Antibody swaps against the molybdopterin synthase sulfur carrier subunit

The target is the molybdopterin synthase sulfur carrier subunit from Acidimicrobiales.

Target sequence: MPRLLFFAAAREAAGLGAMDVTATTVSEAIGEAVARLPDSFGMVLPSCRVWLNGEPTDGHERCGEADEIAFIPPVSGGSL

Starting antibody, heavy and light variable domains, each chain numbered sequentially from its first residue: VH: EVQLLESGGDLIQPGGSLRLSCAASGVTVSDYDMSWVRQAPGKGLEWVSIIFIYGLIVYADSVKGRFTISRDNSKNTLYLQMHSLRAEDTAVYYCARDRFHGYMDVWGKGTTVTVSS VL: DIVMTQSPSFLSASVGDRVTITCRASQGISDGLAWYQQKPGKAPKLLIQAASTLQSGVPSRFSGSGSGTEFTLTISSLQPEDFATYYCQQDQFMPWTFGQGTKVEIK

Computed backbone of the complex, before any changes:
Amino acid sequence: MPRLLFFAAAREAAGLGAMDVTATTVSEAIGEAVARLPDSFGMVLPSCRVWLNGEPTDGHERCGEADEIAFIPPVSGGSL
Amino acid sequence: EVQLLESGGDLIQPGGSLRLSCAASGVTVSDYDMSWVRQAPGKGLEWVSIIFIYGLIVYADSVKGRFTISRDNSKNTLYLQMHSLRAEDTAVYYCARDRFHGYMDVWGKGTTVTVSS
Amino acid sequence: DIVMTQSPSFLSASVGDRVTITCRASQGISDGLAWYQQKPGKAPKLLIQAASTLQSGVPSRFSGSGSGTEFTLTISSLQPEDFATYYCQQDQFMPWTFGQGTKVEIK
Repeated sequence: MPRLLFFAAAREAAGLGAMDVTATTVSEAIGEAVARLPDSFGMVLPSCRVWLNGEPTDGHERCGEADEIAFIPPVSGGSL
Repeated sequence: EVQLLESGGDLIQPGGSLRLSCAASGVTVSDYDMSWVRQAPGKGLEWVSIIFIYGLIVYADSVKGRFTISRDNSKNTLYLQMHSLRAEDTAVYYCARDRFHGYMDVWGKGTTVTVSS
Repeated sequence: DIVMTQSPSFLSASVGDRVTITCRASQGISDGLAWYQQKPGKAPKLLIQAASTLQSGVPSRFSGSGSGTEFTLTISSLQPEDFATYYCQQDQFMPWTFGQGTKVEIK
């Protein structure tokens, strides 16, 4: 099962720091998270950078048990 | 080659309704984030709405409750259903392919909506 | 909403000139900025994403820099086909917002 990791404002909006999903692509994994998490996550998500195993993703990559998908919101007021 | 072609723009009275279409070729509409962006005559660009690859939909405050974005995967087409049209909705409407949470790398030619009595 | 302010709004330049357009965000947006070119009667065309990454097929005379709140688009040697309106756009916070545009004309 791919693992989703939530940081900063994404963690606050999701209400947890990590969750496992059954999806087999990054976009499906995000869709599973949107369906299961509070509406507040959906409001922050469009502003997040999404990384697959530390690399940027376009959502089409396949994912499985060893994979981590990180949600990194922008830092308010400037730098990373 | 990815191409987007808008249609359905027309001259319409305030309070009227109109549906814009964006026919896609060289791309599957459901595989990408897709946006509508408008440009009033002589003005800048204004983002209107997005449907994300993962299904979430967001609207600009100026159109919430009046406009509905949707897609029909069997026709590979994005739609913008507009109701309660106002003079300030007068614009060229573009559909655009959004590159996953960011910038719009493919744009259609636009379709013109004029709301006038 | 994040307000994007471009300067100048209007610029007159000669072929061969170095042109610089600035874009300021009302709050920090990291490198979440794109630049578009629009010619009269045409759709916008993406030039630069992530503040400095040049899109494939865009001439190397275009470059972008900046982060946080201040960004620039530079055309190192203006060509006749570069006379257009240029827009910046932030993509860090919904709703996505555009600058008011900078019109570049021949003089």

Everything below is computed, not measured: the structures are models, and each verdict comes from a structure prediction model's view of the interface, not from a binding assay.

1. Q: I would be grateful to learn whether the light-chain glycine 32 to aspartate variant is expected to keep, gain or lose binding to the target. The residue sits in the first light-chain loop, and the reference, meaning the best design so far, is the starting antibody.
A: Likely to gain binding, so this design becomes the new reference. Gly32 has no side chain to offer and makes no steady contact with the target. Asp32 forms a modelled salt bridge with the target's Arg49, which light Asp31 next door already engages. The likely reason is charge: a second acid gives the positive arginine another partner.

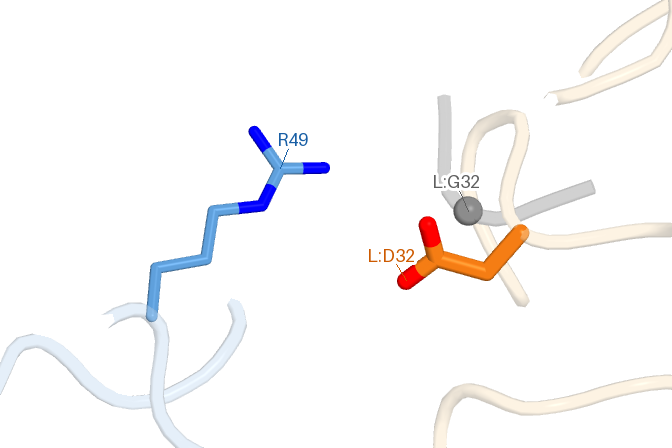
Light glycine 32 to aspartate beside the target's Arg49, with the old side chain in gray, the new one in orange and the target residue in blue. The close-ups each come from a single predicted structure, whose polar contacts are dashed; only those that persist from model to model count as bonds in the text.

2. Q: Would a triple variant hurt the binder's grip on the target? It combines heavy isoleucine 53 to asparagine and heavy tyrosine 54 to asparagine, both in the second heavy-chain loop, with light methionine 94 to serine in the third light-chain loop.
A: Yes, it is predicted to weaken binding severely, and the reference stays as it was. In the reference, heavy Ile53 packs against Ser27 of the target, heavy Tyr54 against Ile30 and Leu45, and light Met94 against Pro46. With all three swapped, the model no longer places the antibody with any confidence. A fair inference is that small polar side chains cannot replace the greasy surface lost here, though the trio cannot show which swap does the most damage.

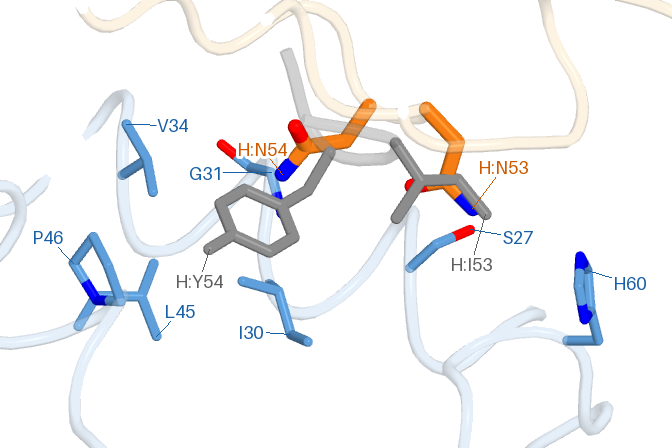
Heavy isoleucine 53 to asparagine and heavy tyrosine 54 to asparagine, laid onto the earlier design's pose near the target's Ser27, Ile30, Leu45, Pro46 and His60.

3. Q: When comparing with the running best, could you kindly tell me if the heavy isoleucine 53 to phenylalanine version has improved binding to the target? This takes one position from the previous design and tests it alone, with a side chain that is still nonpolar but larger.
A: No, predicted binding has declined, and by a wide margin, so the reference is unchanged. Ile53 rests against the target's Ser27. With Phe53, the model loses its confident placement of the antibody. Since the swap keeps the nonpolar character, size is the likelier problem: the bulkier aromatic ring may not fit where isoleucine does.

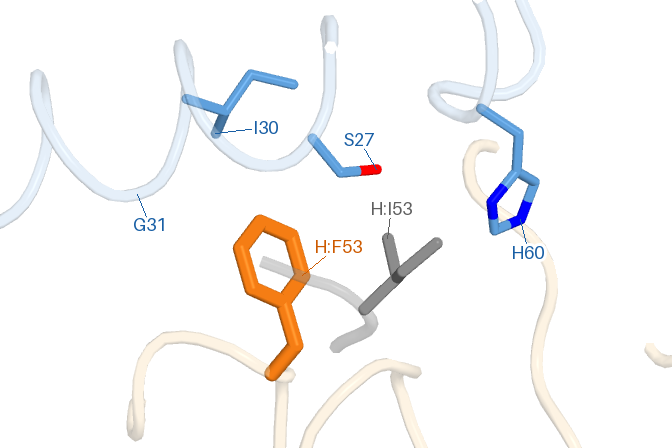
Heavy isoleucine 53 to phenylalanine near the target's Ser27, Ile30, Gly31 and His60.

4. Q: How does another triple variant stack up against the running best on binding? All its swaps are in the light chain: aspartate 31 to asparagine in the first loop, with aspartate 91 to tyrosine and glutamine 92 to leucine in the third.
A: Far ahead of it, by prediction, and all three swaps are carried forward. Asp31 gives up its salt bridge with the target's Arg49, and Asn31 hardly touches that residue. Position 91 makes no steady contact before or after. Leu92 keeps what Gln92 had, a hydrogen bond from its own backbone to Ser47 and packing against Pro74. Leucine's nonpolar side chain may suit the proline better, but the contacts do not account for so large a gain, and the three swaps cannot be credited separately.

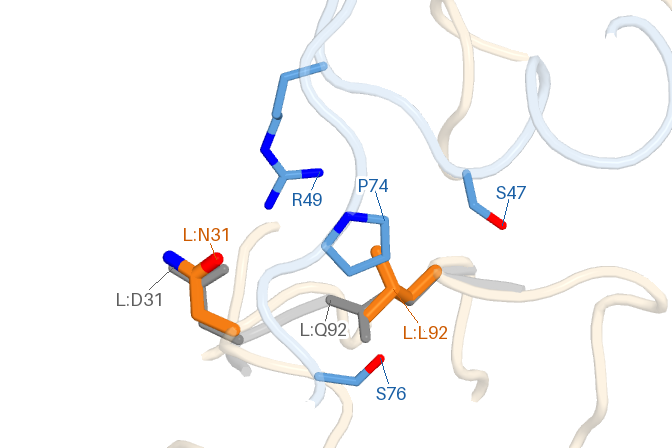
Light aspartate 31 to asparagine and light glutamine 92 to leucine, with the target's Ser47, Arg49, Pro74 and Ser76.

5. Q: I would be grateful to learn whether the heavy aspartate 98 to asparagine variant is expected to keep, gain or lose binding to the target. The residue lies near the start of the third heavy-chain loop.
A: Likely to keep it, at about the same level, and the reference stays in place. Neither Asp98 nor Asn98 makes a steady contact with the target. The swap removes a negative charge while leaving the size nearly the same, and with no target residue close by, that charge probably has little to act on.

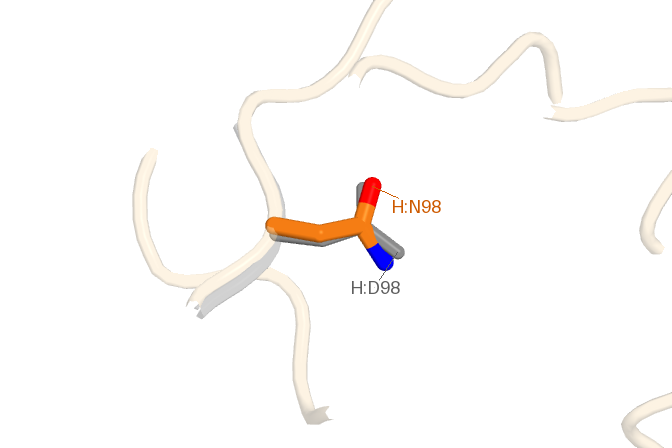
Heavy aspartate 98 to asparagine, with no target residue close enough to be drawn.

6. Q: Would the heavy tyrosine 54 to arginine variant hurt the binder's grip on the target? This returns to the second heavy-chain loop, one residue along from Ile53.
A: Yes, it is predicted to weaken binding greatly, and the swap is not kept. In the reference, Tyr54 packs against Ser27, Ile30 and Leu45 of the target. Once it becomes Arg54, the model has no dependable pose to offer. Arginine is long enough to reach the target, so length is not the obvious fault. More likely, its positive charge is poorly matched to a spot lined by isoleucine and leucine, where an aromatic ring sits comfortably.

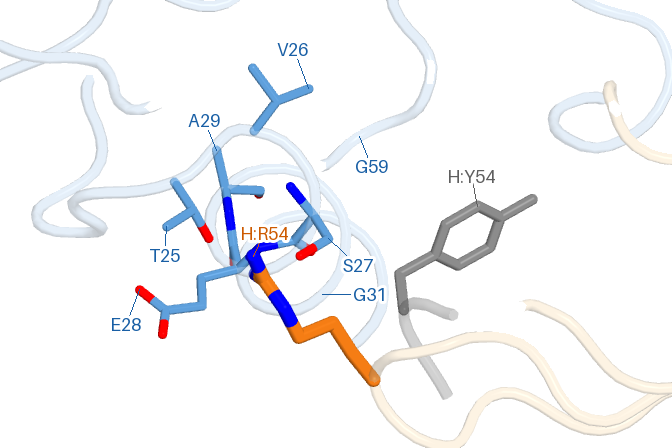
Heavy tyrosine 54 to arginine, laid onto the earlier design's pose near the target's Thr25, Val26, Ser27, Glu28, Ala29, Gly31 and Gly59.

7. Q: When comparing with the running best, could you kindly tell me if the heavy aspartate 31 to glutamate version has improved binding to the target? The residue belongs to the first heavy-chain loop.
A: No, predicted binding is on a par, and the reference does not change. Asp31 hydrogen-bonds to the target's His60 through its own backbone and also packs against that histidine. Glu31 keeps the hydrogen bond but loses the packing. Because the bond comes from the backbone, it can survive a change of side chain, which probably explains the steady result.

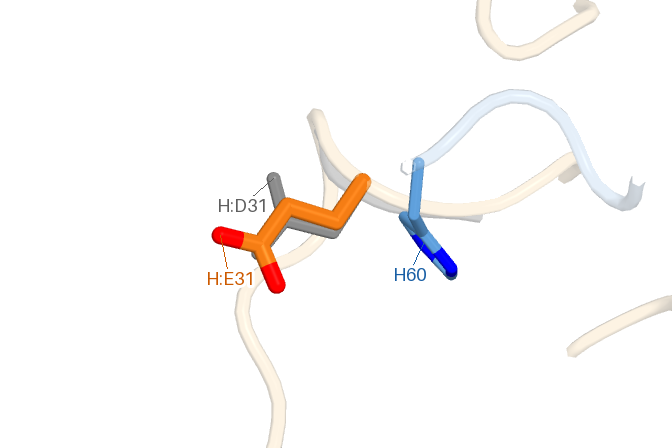
Heavy aspartate 31 to glutamate beside the target's His60.

8. Q: How does the light serine 30 to glycine variant stack up against the running best on binding? Ser30 is in the first light-chain loop, close to the acid at position 32.
A: Roughly level, as the model sees it, so the reference stands. Ser30 has only a marginal contact with the target's Arg49, and Gly30 has none that lasts. Losing so faint a touch would be expected to cost little.

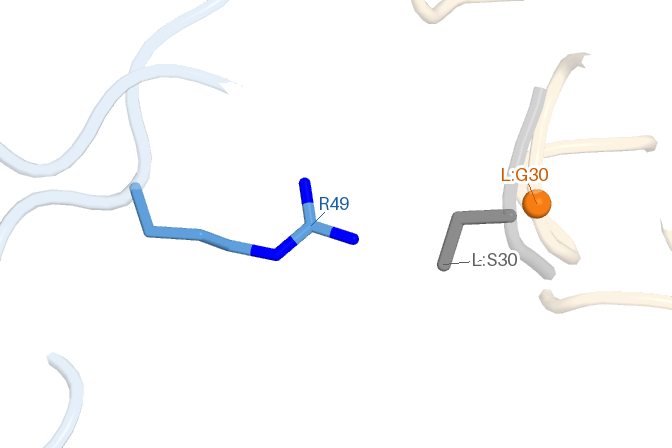
Light serine 30 to glycine near the target's Arg49.

9. Q: I would be grateful to learn whether the heavy phenylalanine 100 to asparagine variant is expected to keep, gain or lose binding to the target. Phe100 sits in the third heavy-chain loop.
A: Likely to lose binding, and heavily, so the reference is retained. Phe100 packs against Ile30, Val50 and Asp58 of the target. With Asn100, no trustworthy pose remains. Asparagine is smaller and polar, so it probably cannot make up for the aromatic surface that phenylalanine lays against the isoleucine and valine.

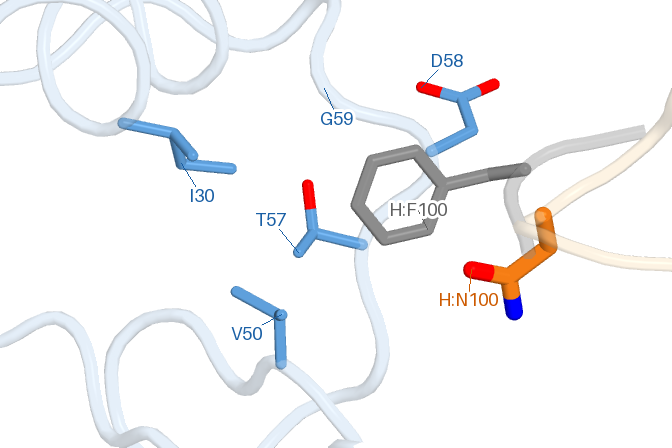
Heavy phenylalanine 100 to asparagine, laid onto the earlier design's pose near the target's Ile30, Val50, Thr57, Asp58 and Gly59.

10. Q: Would the heavy aspartate 31 to leucine variant hurt the binder's grip on the target? Here the acid beside His60 gives way to a nonpolar side chain.
A: No, binding should hold steady, according to the prediction, with no change of reference. Leu31 keeps the backbone hydrogen bond to the target's His60 and, like Glu31, drops the packing against it. The side chain's charge therefore seems to matter little here.

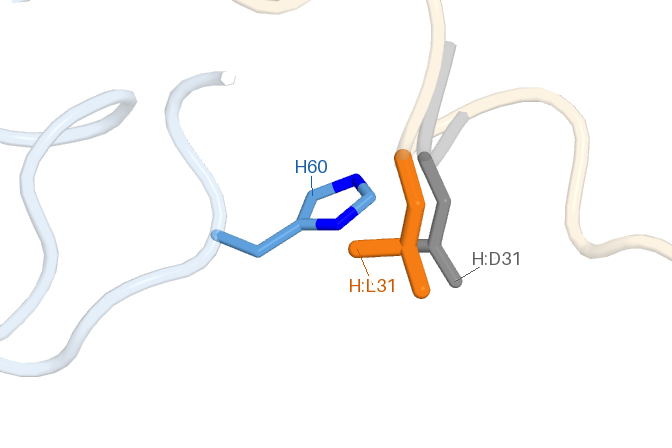
Heavy aspartate 31 to leucine beside the target's His60.

11. Q: When comparing with the running best, could you kindly tell me if the light serine 30 to alanine version has improved binding to the target? Alanine removes the hydroxyl but keeps a small side chain.
A: No, predicted binding is on a par, and the reference carries on. The faint contact between Ser30 and the target's Arg49 disappears, just as it does with glycine. The serine hydroxyl is probably not doing useful work at this interface.

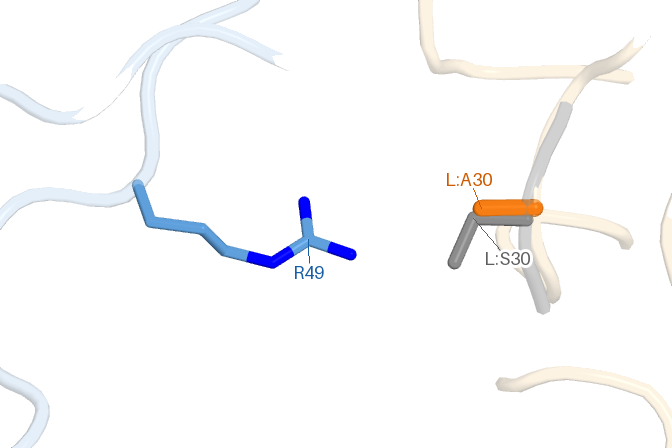
Light serine 30 to alanine near the target's Arg49.

12. Q: How does the heavy phenylalanine 100 to tyrosine variant stack up against the running best on binding? The aromatic ring stays, and the swap adds a single hydroxyl group.
A: Far behind it, by prediction, and the reference keeps its phenylalanine. Phe100 packs against the target's Ile30, Val50 and Asp58, yet with Tyr100 the model cannot settle on a reliable pose. An aromatic ring alone is evidently not enough for the model. The added hydroxyl brings both bulk and polarity, and either could be unwelcome in a closely packed, largely nonpolar spot.

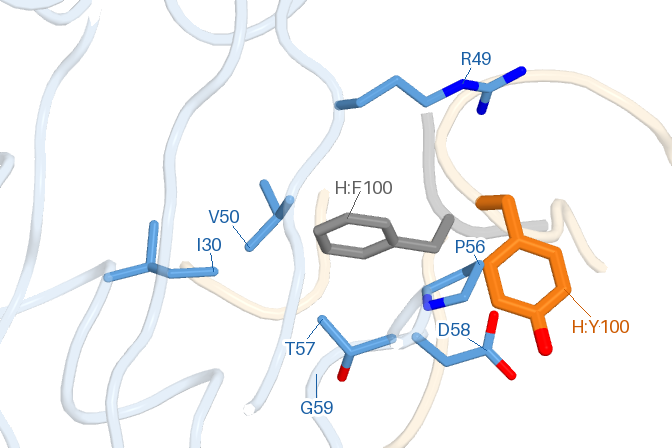
Heavy phenylalanine 100 to tyrosine near the target's Ile30, Arg49, Val50, Pro56, Thr57, Asp58 and Gly59.

13. Q: I would be grateful to learn whether the heavy phenylalanine 52 to tyrosine variant is expected to keep, gain or lose binding to the target. This is the same exchange as before, now in the second heavy-chain loop.
A: Likely to lose binding, plainly though not drastically, so the swap is dropped. Tyr52 still packs against the target's Pro46, as Phe52 does. The change shows up elsewhere: light Met94 no longer packs against that same proline. The extra polar hydroxyl may disturb this shared nonpolar contact.

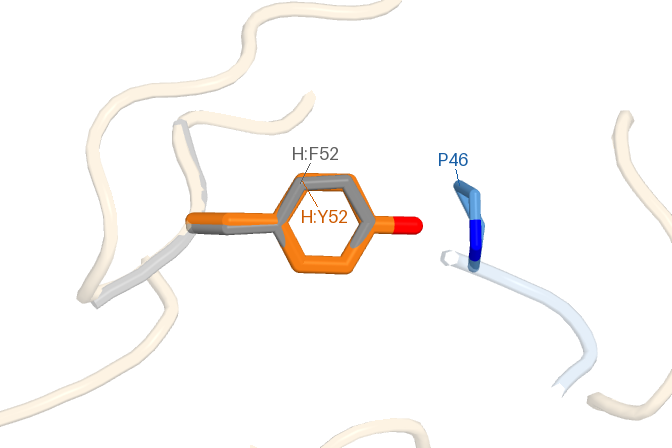
Heavy phenylalanine 52 to tyrosine beside the target's Pro46.

14. Q: Would the heavy aspartate 31 to asparagine variant hurt the binder's grip on the target? The new side chain is almost the same size as the old one but carries no charge.
A: No, binding should hold steady in the model's estimate, and the reference remains. Asn31 keeps the backbone hydrogen bond to the target's His60 and loses the packing, the same pattern as with glutamate and leucine. The backbone again appears to supply the part that counts.

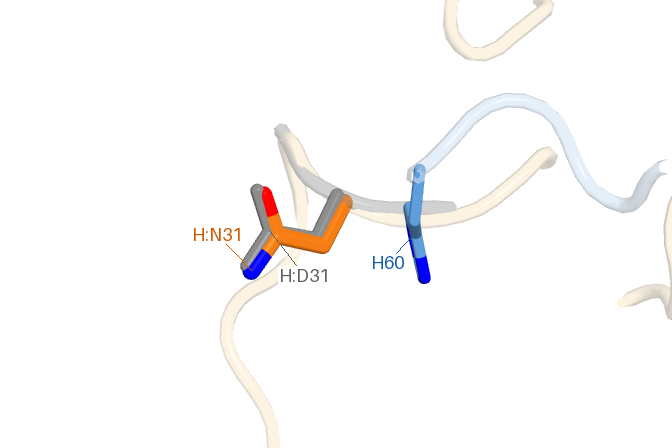
Heavy aspartate 31 to asparagine beside the target's His60.

15. Q: When comparing with the running best, could you kindly tell me if the heavy tyrosine 103 to proline version has improved binding to the target? Tyr103 is in the third heavy-chain loop, a few residues beyond Phe100.
A: Yes, predicted binding has improved, and this design becomes the reference. Neither Tyr103 nor Pro103 makes a steady contact with the target, so the contacts do not explain the gain. An indirect effect on the loop is possible, but nothing here demonstrates one.

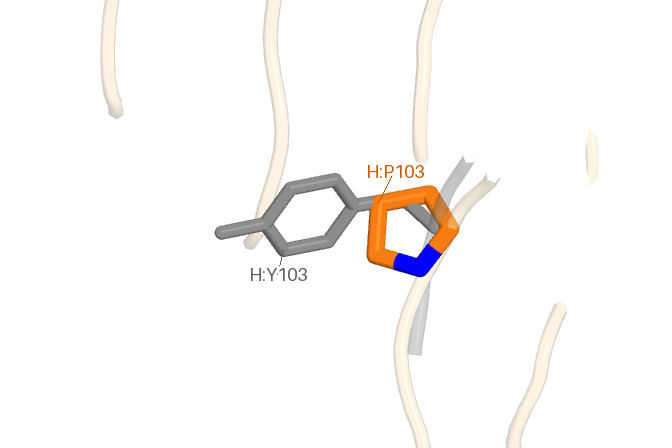
Heavy tyrosine 103 to proline, with no target residue close enough to be drawn.

That last design is the overall best, and it is predicted to bind far better than the starting antibody. It carries light Asn31, Asp32, Tyr91 and Leu92, together with heavy Pro103.

Best design, heavy and light variable domains: VH: EVQLLESGGDLIQPGGSLRLSCAASGVTVSDYDMSWVRQAPGKGLEWVSIIFIYGLIVYADSVKGRFTISRDNSKNTLYLQMHSLRAEDTAVYYCARDRFHGPMDVWGKGTTVTVSS VL: DIVMTQSPSFLSASVGDRVTITCRASQGISNDLAWYQQKPGKAPKLLIQAASTLQSGVPSRFSGSGSGTEFTLTISSLQPEDFATYYCQQYLFMPWTFGQGTKVEIK

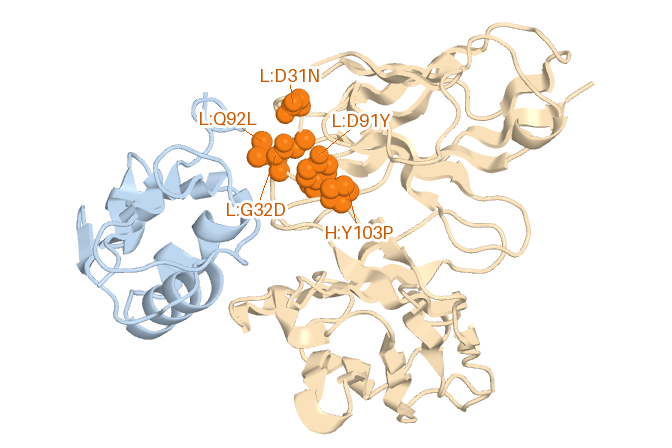
The whole complex of the best design, with the target in pale blue, the antibody in pale orange and the side chains that differ from the start as orange spheres.

What does this target want from a binder? Above all, the predictions favor a well-fitted nonpolar surface from the heavy chain. Position 100 wants phenylalanine against Ile30 and Val50, and neither asparagine nor tyrosine will do. Position 54 favors tyrosine over arginine near Ile30 and Leu45. Position 53 favors isoleucine over the larger phenylalanine, and position 52 favors phenylalanine over tyrosine against Pro46.

The light chain answers a different need. An acid at position 32 pairs with Arg49, and it appears to suffice without a second one at position 31. Leucine at position 92 fits beside Pro74, although its share of the gain is unknown because it arrived with two other swaps.

Some positions are forgiving. Heavy 31 holds His60 through its backbone and accepts several side chains, while light 30 and heavy 98 tolerate the changes tried. Proline at heavy 103 is favored for reasons the contacts leave open.

What to avoid, on these predictions, is polar or charged groups in the heavy chain's nonpolar patch, and extra bulk at position 53. Heavy Tyr32, Leu56 and His101 and light Phe93 also touch the target, but no swap tests them, so their importance remains an open question.